# Shaping a minibinder for glycerol-3-phosphate dehydrogenase

The target is an NAD(P)+-dependent glycerol-3-phosphate dehydrogenase from Lactobacillaceae. The site is built mostly from helices, with strands and loops alongside, and it mixes hydrophobic patches with polar and charged residues.

Target sequence: MIKQTRKIAILGAGSWGTALASTFSMNGNQVILWGKNQSDIDDINQNHQNRRFLQEAFLDKNLKATTDLKDAVKDAEIVLFVVPTSAVRQVAGKLASILPSLKNEIIFGHAIKGIEVDSNKRVSQMISEEIPSIKEDDLFFISGPSHAESVVKRAITLVAVASSNQARAAIIQAALSNSFFRVYTNSDLCGSEYAAALKNVLAIAGGIIKGLKMTDNTQAALVTRGLSEMRRLGVALGGKSETFNGLAGLGDLIVTAMSTNSRNFRAGLGLASGKDLKQVQKEMGMVIEGVKTAKAVDQLSRKNNISMPISESVYKILYENAKIDDVVADLMNRPLISEE

Starting minibinder, 94 residues long: SFFSTEELEDLLDELAEDSKVAKIVAMLKKLFKKIESGEFKDDDDSYEKYLAKILAEFAKIDDDSNDDDKEYGKEIILLIIAIVEIFMRKQKHH

Predicted complex (target, then binder):
């Protein structure tokens, strides 16, 4: 099969945005990575590295980067948002002012695992609200059980591309797939977005359990119970049940809630050591999506009357100063009865 | 789904011969057979206990699986997902 090369803009030069940009570039696409920090951009263009986020890993030599949003998107056929959840509306709003001057038809998507606090909106909803010409159903979402650090080392990588528009999902699959990067498609954008956001909250719980030096059996029980509560909320909000058993759900949860490579997991470790949230955030020096997502999940579960014991426990620890020992004891003492 | 039932069984048999993953693969084969036989229809949480044991064993699979031609962690994830999907499908037919 002959792959068609694409012009791709990736918005967000953090770990994941850089890893995806390098992979698309390695596949022969013309990629421009946009980021706000000039020193990161210079490091990418001059050294083929992103040392702030990816240490000494080398990026594809043809990858280009810029701080100029208009320059990044002016010729793009595909635009991918990979910014923190809290930055989505600002970046999409800036892009909305640029789009009328562009002539290309653009496929939009994101790889952002979060839910907006207070509005409780998925990232695809946020993008469509800021750019009304973009239909939510035409967006794609990239997620799965993979870490940026492994991707840049060319480790075997699994991702799902979710979209209600399967023709667009297939275009992304073709542009991203290679001998080490395995891309699967999924028709459930809504469910995939909820699964990806909810697993970050459970990853914090996983880190807390690990930091308290509880057993691997306890961590595994967290994953199985966590998957059940993810599915309850996600299905209530319009996701398909099957999605939560796949790469976007169970697959991503296993890797995220049981691995120190996860930022959310590391945040949980820090909390279990006795540090408060402010100290954990300062020491990590990076966005921890699960912290804000925990608040959004608490709002959603209350609004929809869905029992979310693990997520609620994380919320209490993060936002209500609950004692970790008390919260964990309550979770461990819950009987294996109906979770209705 | 990633596999037909036959493809799932073939991959389980193939991986069972590799000493690095033989234990978790044996656990996966046992879970799959128990699901096919209908053993977990009761709600005594036996299924969740088996799955949790598999996940605990998965946590022990070291990142130093530098056997470059075999990505055991990713293949095991696909197998877990496939078996869970089979279980969930059987639960729906009640």
């Amino acid at each position: 099969m002959i792959k068609q090369t694409r012009k791709i803009a990736i918005l967000g030069a953090g770990s994941w945005g850089t890893a995806l940009a390098s992979t698309f570039s390695m596949n022969g696409n013309q990629v421009i990575l946009w980021g706000k920090n000039q020193s990161d951009i210079d490091d990418i263009n001059q050294n083929h590295q992103n040392r702030r986020f990816l240490q000494e890993a080398f990026l594809d030599k043809n990858l280009k980067a810029t701080t100029d949003l208009k320059d990044a998107v002016k010729d793009a056929e595909i635009v991918l948002f990979v910014v923190p959840t809290s930055a989505v509306r600002q970046v999409a709003g800036k892009l909305a002012s640029i789009l009328p001057s562009l002539k290309n038809e653009i496929i939009f998507g994101h790889a952002i695992k979060g839910i907006e606090v207070d509005s409780n909106k998925r990232v695809s909803q946020m993008i469509s609200e800021e750019i009304p010409s973009i239909k939510e159903d035409d967006l794609f979402f990239i997620s799965g059980p993979s870490h940026a650090e492994s991707v840049v080392k060319r480790a075997i990588t699994l991702v799902a591309v979710a979209s209600s528009n399967q023709a667009r999902a297939a275009i992304i699959q073709a542009a991203l797939s290679n001998s080490f990067f395995r891309v699967y498609t999924n028709s459930d954008l809504c469910g995939s977005e909820y699964a990806a956001a909810l697993k970050n909250v459970l990853a914090i719980a996983g880190g807390i359990i690990k930091g308290l030096k509880m057993t691997d059996n306890t961590q595994a029980a967290l994953v199985t119970r966590g998957l059940s509560e993810m599915r309850r909320l996600g299905v209530a909000l319009g996701g398909k049940s099957e999605t939560f058993n796949g790469l976007a759900g169970l697959g991503d949860l296993i890797v995220t809630a049981m691995s120190t490579n996860s930022r959310n997991f590391r945040a949980g470790l820090g909390l279990a050591s006795g540090k408060d949230l402010k100290q954990v955030q300062k020491e990590m020096g990076m966005v921890i999506e699960g912290v804000k997502t925990a608040k959004a999940v608490d709002q959603l579960s209350r609004k929809n009357n869905i029992s979310m014991p693990i997520s609620e426990s994380v919320y209490k620890i993060l936002y209500e100063n609950a004692k970790i020992d008390d919260v964990v004891a309550d979770l461990m003492n819950r009987p294996l009865i109906s979770e209705e | 789904s990633f596999f037909s039932t036959e493809e799932l069984e073939d991959l389980l048999d193939e991986l069972a011969e590799d000493s690095k993953v033989a234990k978790i693969v044996a656990m996966l084969k046992k879970l799959f057979k128990k699901i096919e036989s209908g053993e977990f229809k009761d709600d005594d949480d036996s299924y969740e206990k088996y799955l949790a044991k598999i996940l605990a064993e998965f946590a022990k699979i070291d990142d130093d699986s530098n056997d470059d031609d075999k990505e055991y962690g990713k293949e095991i994830i696909l197998l877990i997902i496939a078996i869970v999907e089979i279980f969930m499908r059987k639960q729906k037919h009640h």

At the start, the binder's third helix sets Leu51, Ala52, Leu55, Ala56 and Phe58 against the target helices that carry Ala220 and Ile254. Its fourth helix runs from the target's Ile156 and Leu158 toward Glu242, while its Phe2 reaches in from a loop.

Every structure and every effect on binding described here comes from computation, not from an experiment. Each design is made from, and compared with, the best one so far, called the reference.

## Design 1: A52I + L55E

Both changes fall in the binder's third helix. Ala52 rests on the target's Ala220, and Leu55 lies across its Ala220, Val223 and Ile254. A52I + L55E in the binder is predicted to weaken binding greatly.

No reliable bound arrangement emerges, so there are no new contacts to read. Glutamate is a reasonable suspect, since burying a charge against hydrophobic residues is costly, but the two changes are not tested separately. The starting design remains the reference.

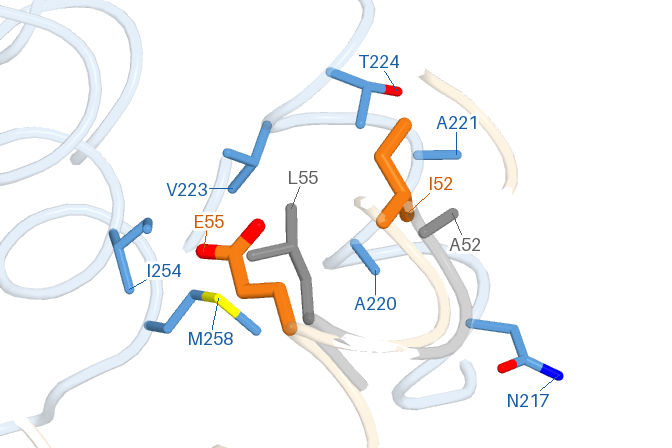
L55E and A52I overlaid on the reference pose near target Ala220, Val223 and Ile254, with old side chains gray, new ones orange and target residues blue. Only one of the repeated predictions is pictured each time, with dashes for its possible hydrogen bonds; the description keeps to bonds found in a majority of the models.

## Design 2: L55Q + L78P

The binder's Leu55 covers the patch around target Val223, while its Leu78, in the fourth helix, meets target Leu158. The predicted binding outlook for L55Q + L78P is strongly negative.

This binder cannot be placed on the target with confidence. Glutamine brings a polar amide to a greasy surface, and proline tends to disrupt helices, so either could be responsible. Neither is kept.

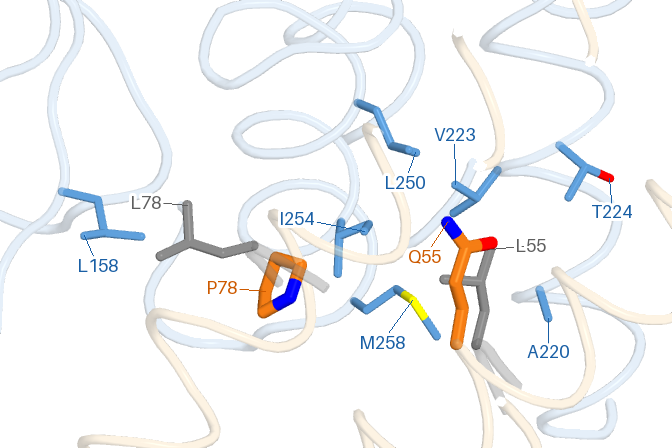
L78P and L55Q overlaid on the reference pose, with target Leu158, Val223 and Ile254.

## Design 3: V84Y + M88T

Further along the binder's fourth helix, Val84 sits against target Asn245 and Leu250, and Met88 grazes target Arg231 and Asn245. As a result of V84Y + M88T, much predicted affinity is lost, and the reference stands.

Tyr84 keeps the Asn245 contact but not the one with Leu250, and Thr88 finds no lasting partner. The binder shifts, bringing its Ile77 onto target Ile254 and Val255 while pulling its Ala52 off target Ala220. The aromatic ring may be too large for the space that valine fills.

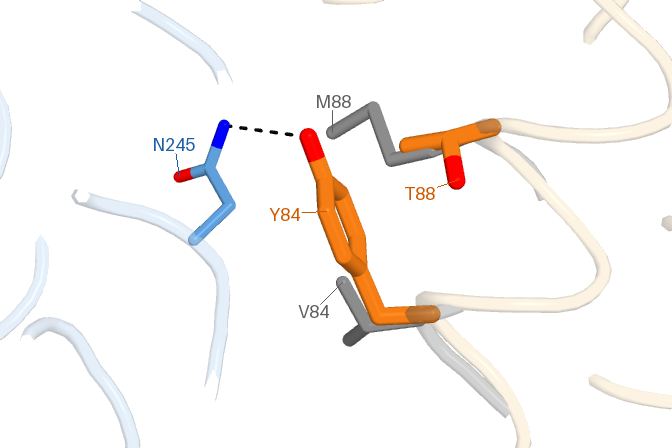
V84Y and M88T beside target Asn245, with the old binder overlaid on the new pose.

## Design 4: L51I + A52G + E71R

The binder's Leu51 leans on target Thr224, Ala52 rests on target Ala220, and Glu71 brushes target Ile156. Together, these changes are expected to weaken binding sharply, and all are dropped.

Ile51 and Arg71 make no stable contact, and Gly52 only skims the surface. The pose moves, and the binder's Lys74 loses its hold on target Pro145, Ile156 and Leu158. Glycine may contribute by removing packing surface and loosening the helix.

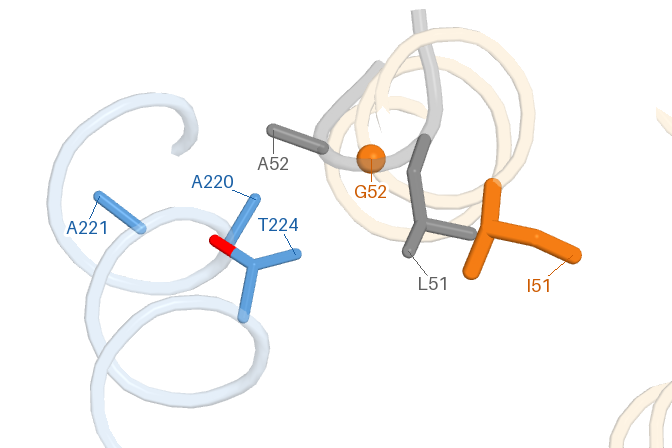
A52G and L51I near target Ala220, Ala221 and Thr224.

## Design 5: D63K + E75S

Asp63, in the binder's third helix, has no regular partner in this reference. Glu75, in the fourth, just reaches target Arg182. The computed outlook for binding is negative, so the reference is unchanged.

Neither Lys63 nor Ser75 engages the target, and the contacts do not explain the decline. One possibility is that a more positive binder is less welcome beside the target's basic residues.

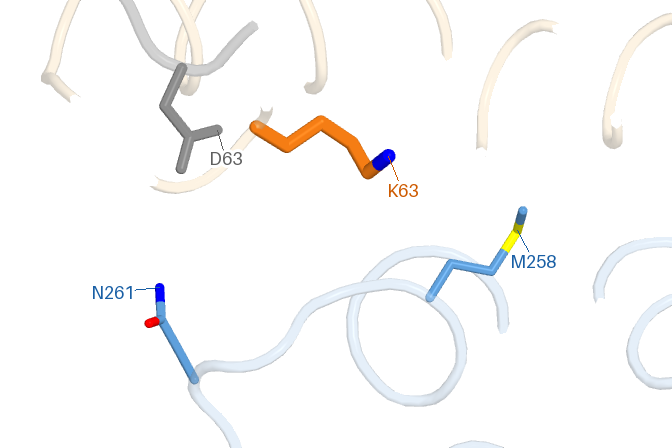
D63K with target Met258 and Asn261.

## Design 6: L55R + I81T

The binder's Leu55 faces target Ala220, Val223 and Ile254, and its Ile81, in the fourth helix, lies on target Gly246 and Leu247. With L55R + I81T, a great deal of modelled affinity is lost.

No convincing complex forms, and the pair is discarded. Both changes put water-loving groups into the interface, where they would probably shed water without finding replacement partners. Every polar substitute for Leu55 so far has ended this way, though always alongside another change.

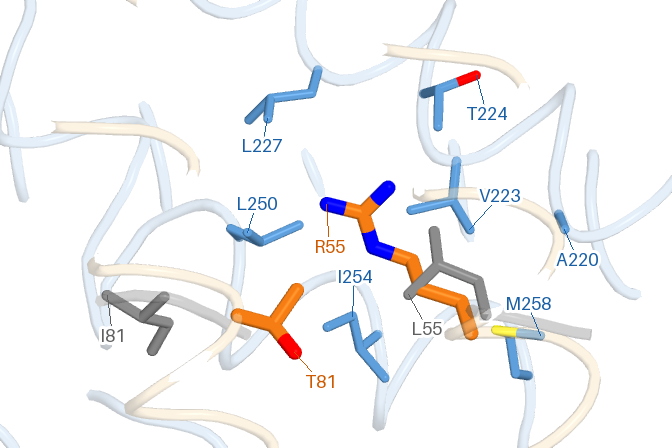
L55R and I81T overlaid on the reference pose, with target Val223, Leu250 and Ile254.

## Design 7: A52W + A56K

The binder's Ala52 and Ala56 sit one helical turn apart, touching target Ala220 and Asp216 respectively. A52W + A56K is predicted to weaken binding severely, leaving the reference in place.

The binder has no dependable pose. Lysine beside an aspartate looks attractive on paper, but contacts made by alanine imply closely spaced backbones. There may be too little room for tryptophan, lysine or both.

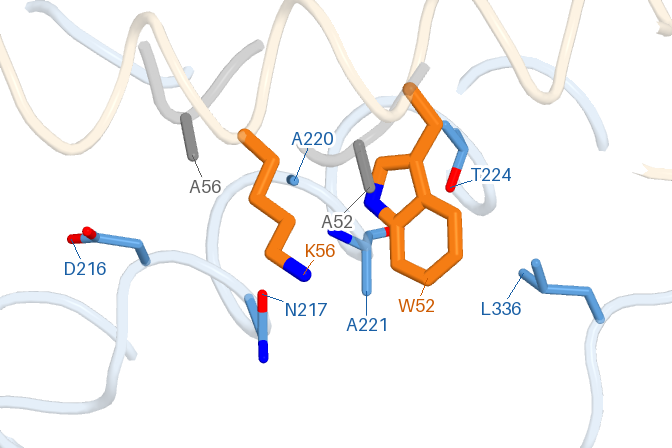
A52W and A56K near target Asp216, Ala220 and Thr224.

## Design 8: F2Y + D67L + K74A

The binder's Phe2 nestles against target Tyr184 and Leu247, while its loop residue Asp67 has no steady partner. Its Lys74 lies along target Ile156 and Leu158 and hydrogen bonds to the backbone of Pro145. The predicted binding outlook is positive, and this design becomes the reference.

Tyr2 preserves the ring's packing and adds a hydrogen bond to the backbone of target Leu247. Ala74 gives up lysine's hydrogen bond but still touches Ile156 and Leu158, and Leu67 stays unengaged. The binder's Ile81 also picks up target Gly251. Tyrosine's hydroxyl is a plausible contributor, although the gain belongs to the three changes together.

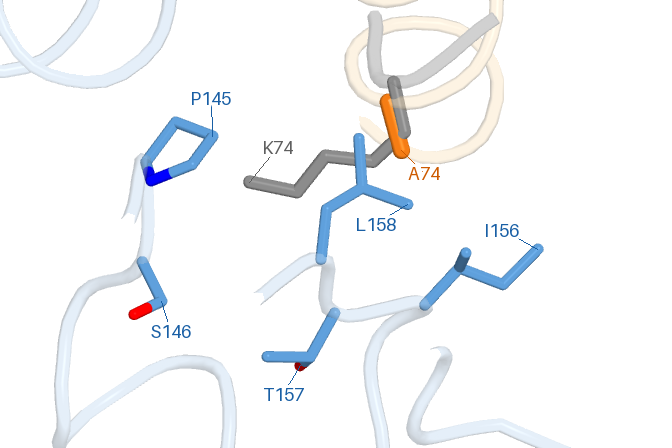
K74A with target Pro145, Ile156 and Leu158.

## Design 9: L51A + A52I + L55V

Back in the binder's third helix, Leu51 meets target Thr224, Ala52 meets target Ala220, and Leu55 spans target Ala220, Val223 and Ile254. As a result of these changes, predicted affinity falls steeply, and none is retained.

Ile52 spreads over target Ala220, Ala221 and Thr224, but Ala51 hardly reaches Thr224, and Val55 trades target Ile254 for Met258. Shortening both leucines may cost more than the larger residue between them can repay.

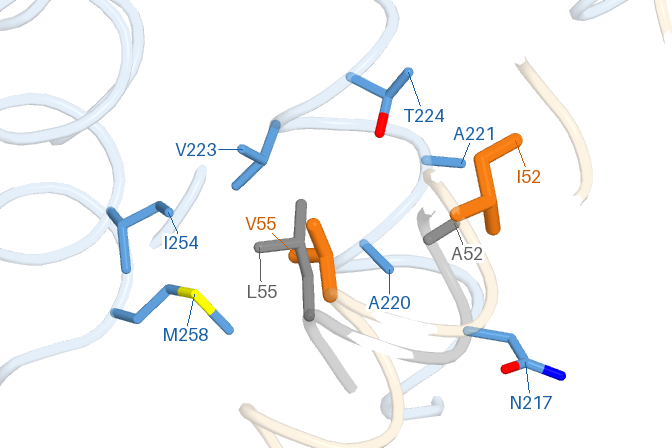
L55V and A52I among target Ala220, Val223, Thr224, Ile254 and Met258.

## Design 10: D63N + L78M

In the current reference, the binder's Asp63 forms a salt bridge with target Lys210, close to the like charge of target Asp216. The binder's Leu78 rests on target Leu158. D63N + L78M is expected to weaken binding, so the reference holds.

Asn63 hydrogen bonds to both Lys210 and Asp216, and Met78 reaches target Pro145 as well as Leu158. However, the binder shifts, and its Leu51, Ala52 and Ala74 lose contact with target Thr224, Ala220 and Ile156 respectively. The new contacts apparently fail to offset those losses.

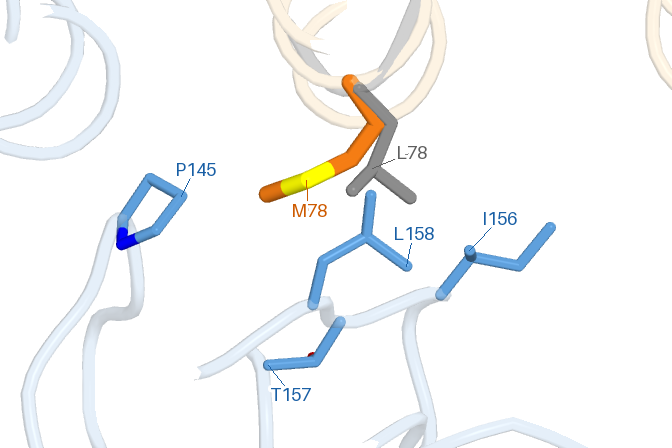
L78M near target Pro145 and Leu158, with the old binder overlaid on the new pose.

## Design 11: A52I + I81V

The binder's Ala52 touches only target Ala220, while its Ile81 covers target Gly246, Leu247 and Gly251. The computed binding outlook is favorable, and both changes enter the reference.

Ile52 extends across target Ala220, Ala221 and Thr224, and Val81 settles on target Gly246 and Leu250. The binder's Glu48 replaces its Leu51 against Thr224, and its Ala59 gains target Met258.

A52I also appears in designs 1 and 9, where Leu55 is replaced. Here Leu55 stays, which suggests that the accompanying changes drive those earlier losses. How the present gain divides between Ile52 and Val81 is unresolved.

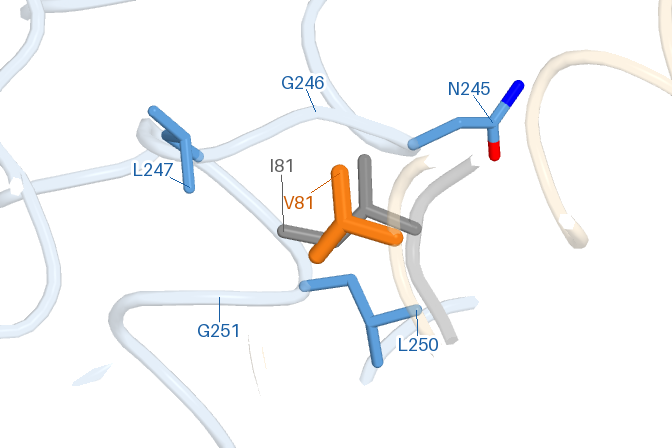
I81V with target Gly246, Leu247, Leu250 and Gly251.

## Design 12: D63N + K70S

The binder's Asp63 still pairs with target Lys210 near Asp216, and its loop residue Lys70 has no lasting contact. With D63N + K70S, predicted affinity is neither appreciably gained nor lost, and the reference stays.

Asn63 only brushes those target residues. In the binder's loop, Asp69 gains a hydrogen bond to target Ser150 as Asp68 loses one to target Asn261. Neutralizing position 63 may remove an attraction and a repulsion together. This result also points tentatively to L78M as the trouble in design 10.

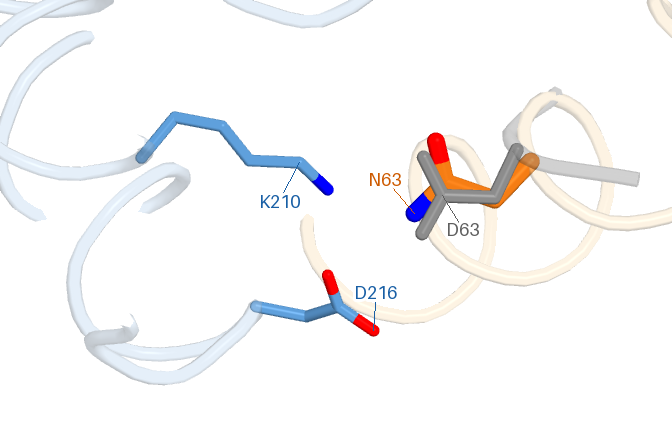
D63N beside target Lys210 and Asp216.

## Design 13: A56Y + V81W

The binder's Ala56 lies against target Asp216, and its Val81 against target Gly246 and Leu250. A56Y + V81W is predicted to weaken binding drastically and is not carried forward.

No trustworthy pose remains. Large rings at these close approaches probably hold the two surfaces apart, though either change alone might be enough.

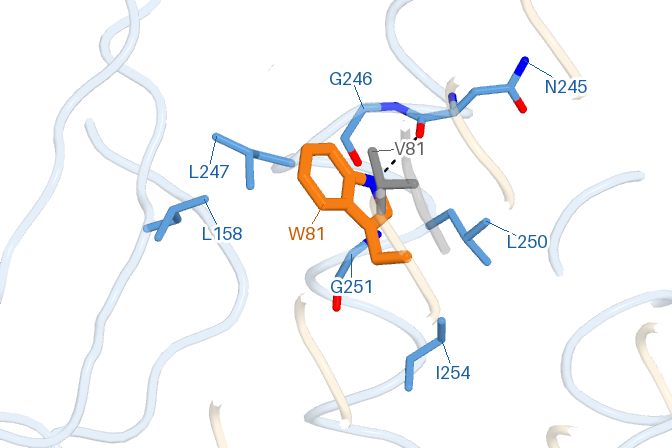
V81W among target Gly246, Leu247, Leu250 and Ile254.

## Design 14: I24V + E48D

Ile24, in the binder's second helix, has no consistent target contact. Glu48, in the third, lies against target Thr224 and Arg225 and forms a salt bridge with the arginine. The predicted binding outlook is roughly neutral, so the reference is kept.

Neither Val24 nor the shorter Asp48 holds on to the target. The binder's Leu51 returns to Thr224, while its Ala59 leaves target Met258. The salt bridge may be worth little, or the leucine may compensate.

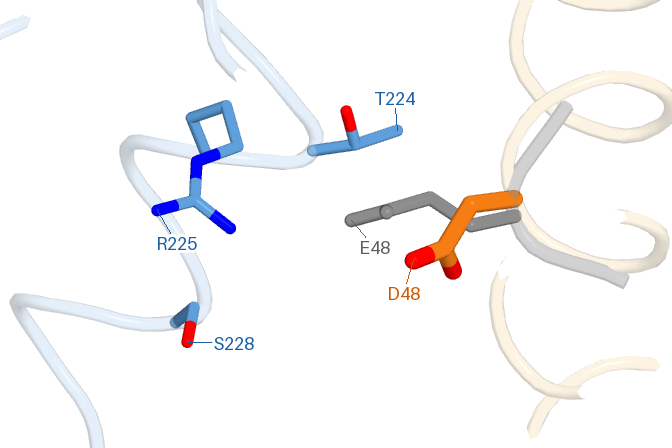
E48D near target Thr224, Arg225 and Ser228.

## Design 15: K49D + K92A

The binder's Lys49 and Lys92, in its third and fourth helices, make only glancing contact with target Glu339 and Glu242 respectively. After K49D + K92A, modelled affinity is about the same, and the changes are not adopted.

Neither replacement has a stable partner. Lys92 forms a salt bridge in the starting design, but that has already faded in this reference, so there is probably little to lose.

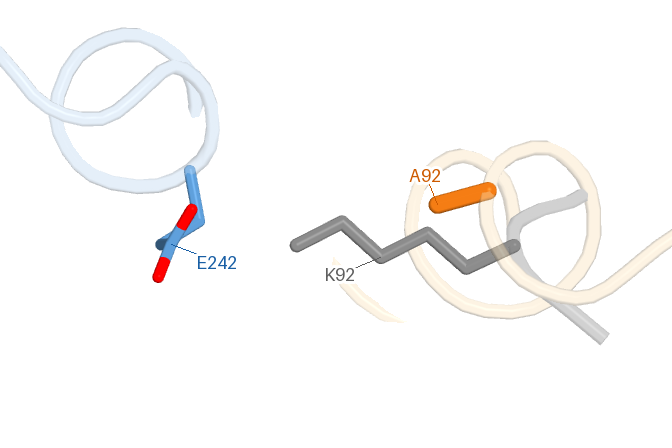
K92A with target Glu242.

## The final design

The best overall is design 11, which carries F2Y + A52I + D67L + K74A + I81V. It is predicted to bind far better than the start, with a confidently modelled interface.

Final sequence: SYFSTEELEDLLDELAEDSKVAKIVAMLKKLFKKIESGEFKDDDDSYEKYLIKILAEFAKIDDDSNLDDKEYGAEIILLIVAIVEIFMRKQKHH

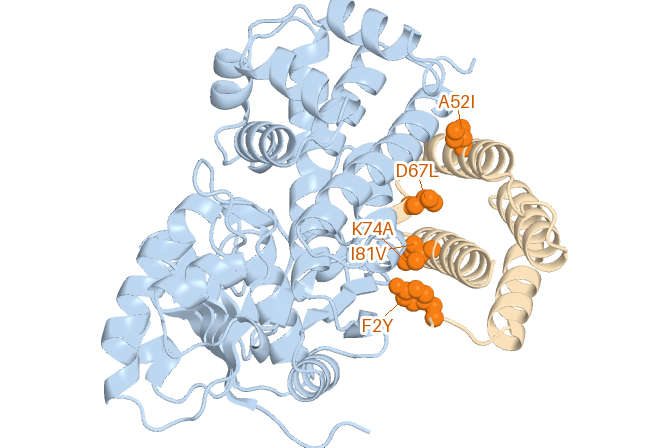
The final complex, with the target pale blue, the binder pale orange and side chains that differ from the start as orange spheres.

## What this target wants from a binder

The predictions favor a closely fitted hydrophobic face. On the binder's third helix, that means leucine at 55 over target Ala220, Val223 and Ile254, supported by Phe58, with isoleucine at 52 and a small alanine at 56. On the fourth, they favor Leu78 against target Leu158 and compact valines at 81 and 84 around target Leu250, while alanine suffices at 74. Tyrosine at binder position 2 offers both aromatic packing and a hydrogen bond to the target backbone.

Charged contacts look more negotiable. Designs that lose the binder's Glu48 or Asp63 salt bridge can hold level, although D63K + E75S fares worse, and Glu75 pairs with target Arg182 in the final model.

The predictions argue against polar or shorter residues at binder position 55, glycine or proline in the contacting helices, and very bulky side chains at 52, 56, 81 or 84. Because every design combines changes, these preferences are inferences from the overall pattern.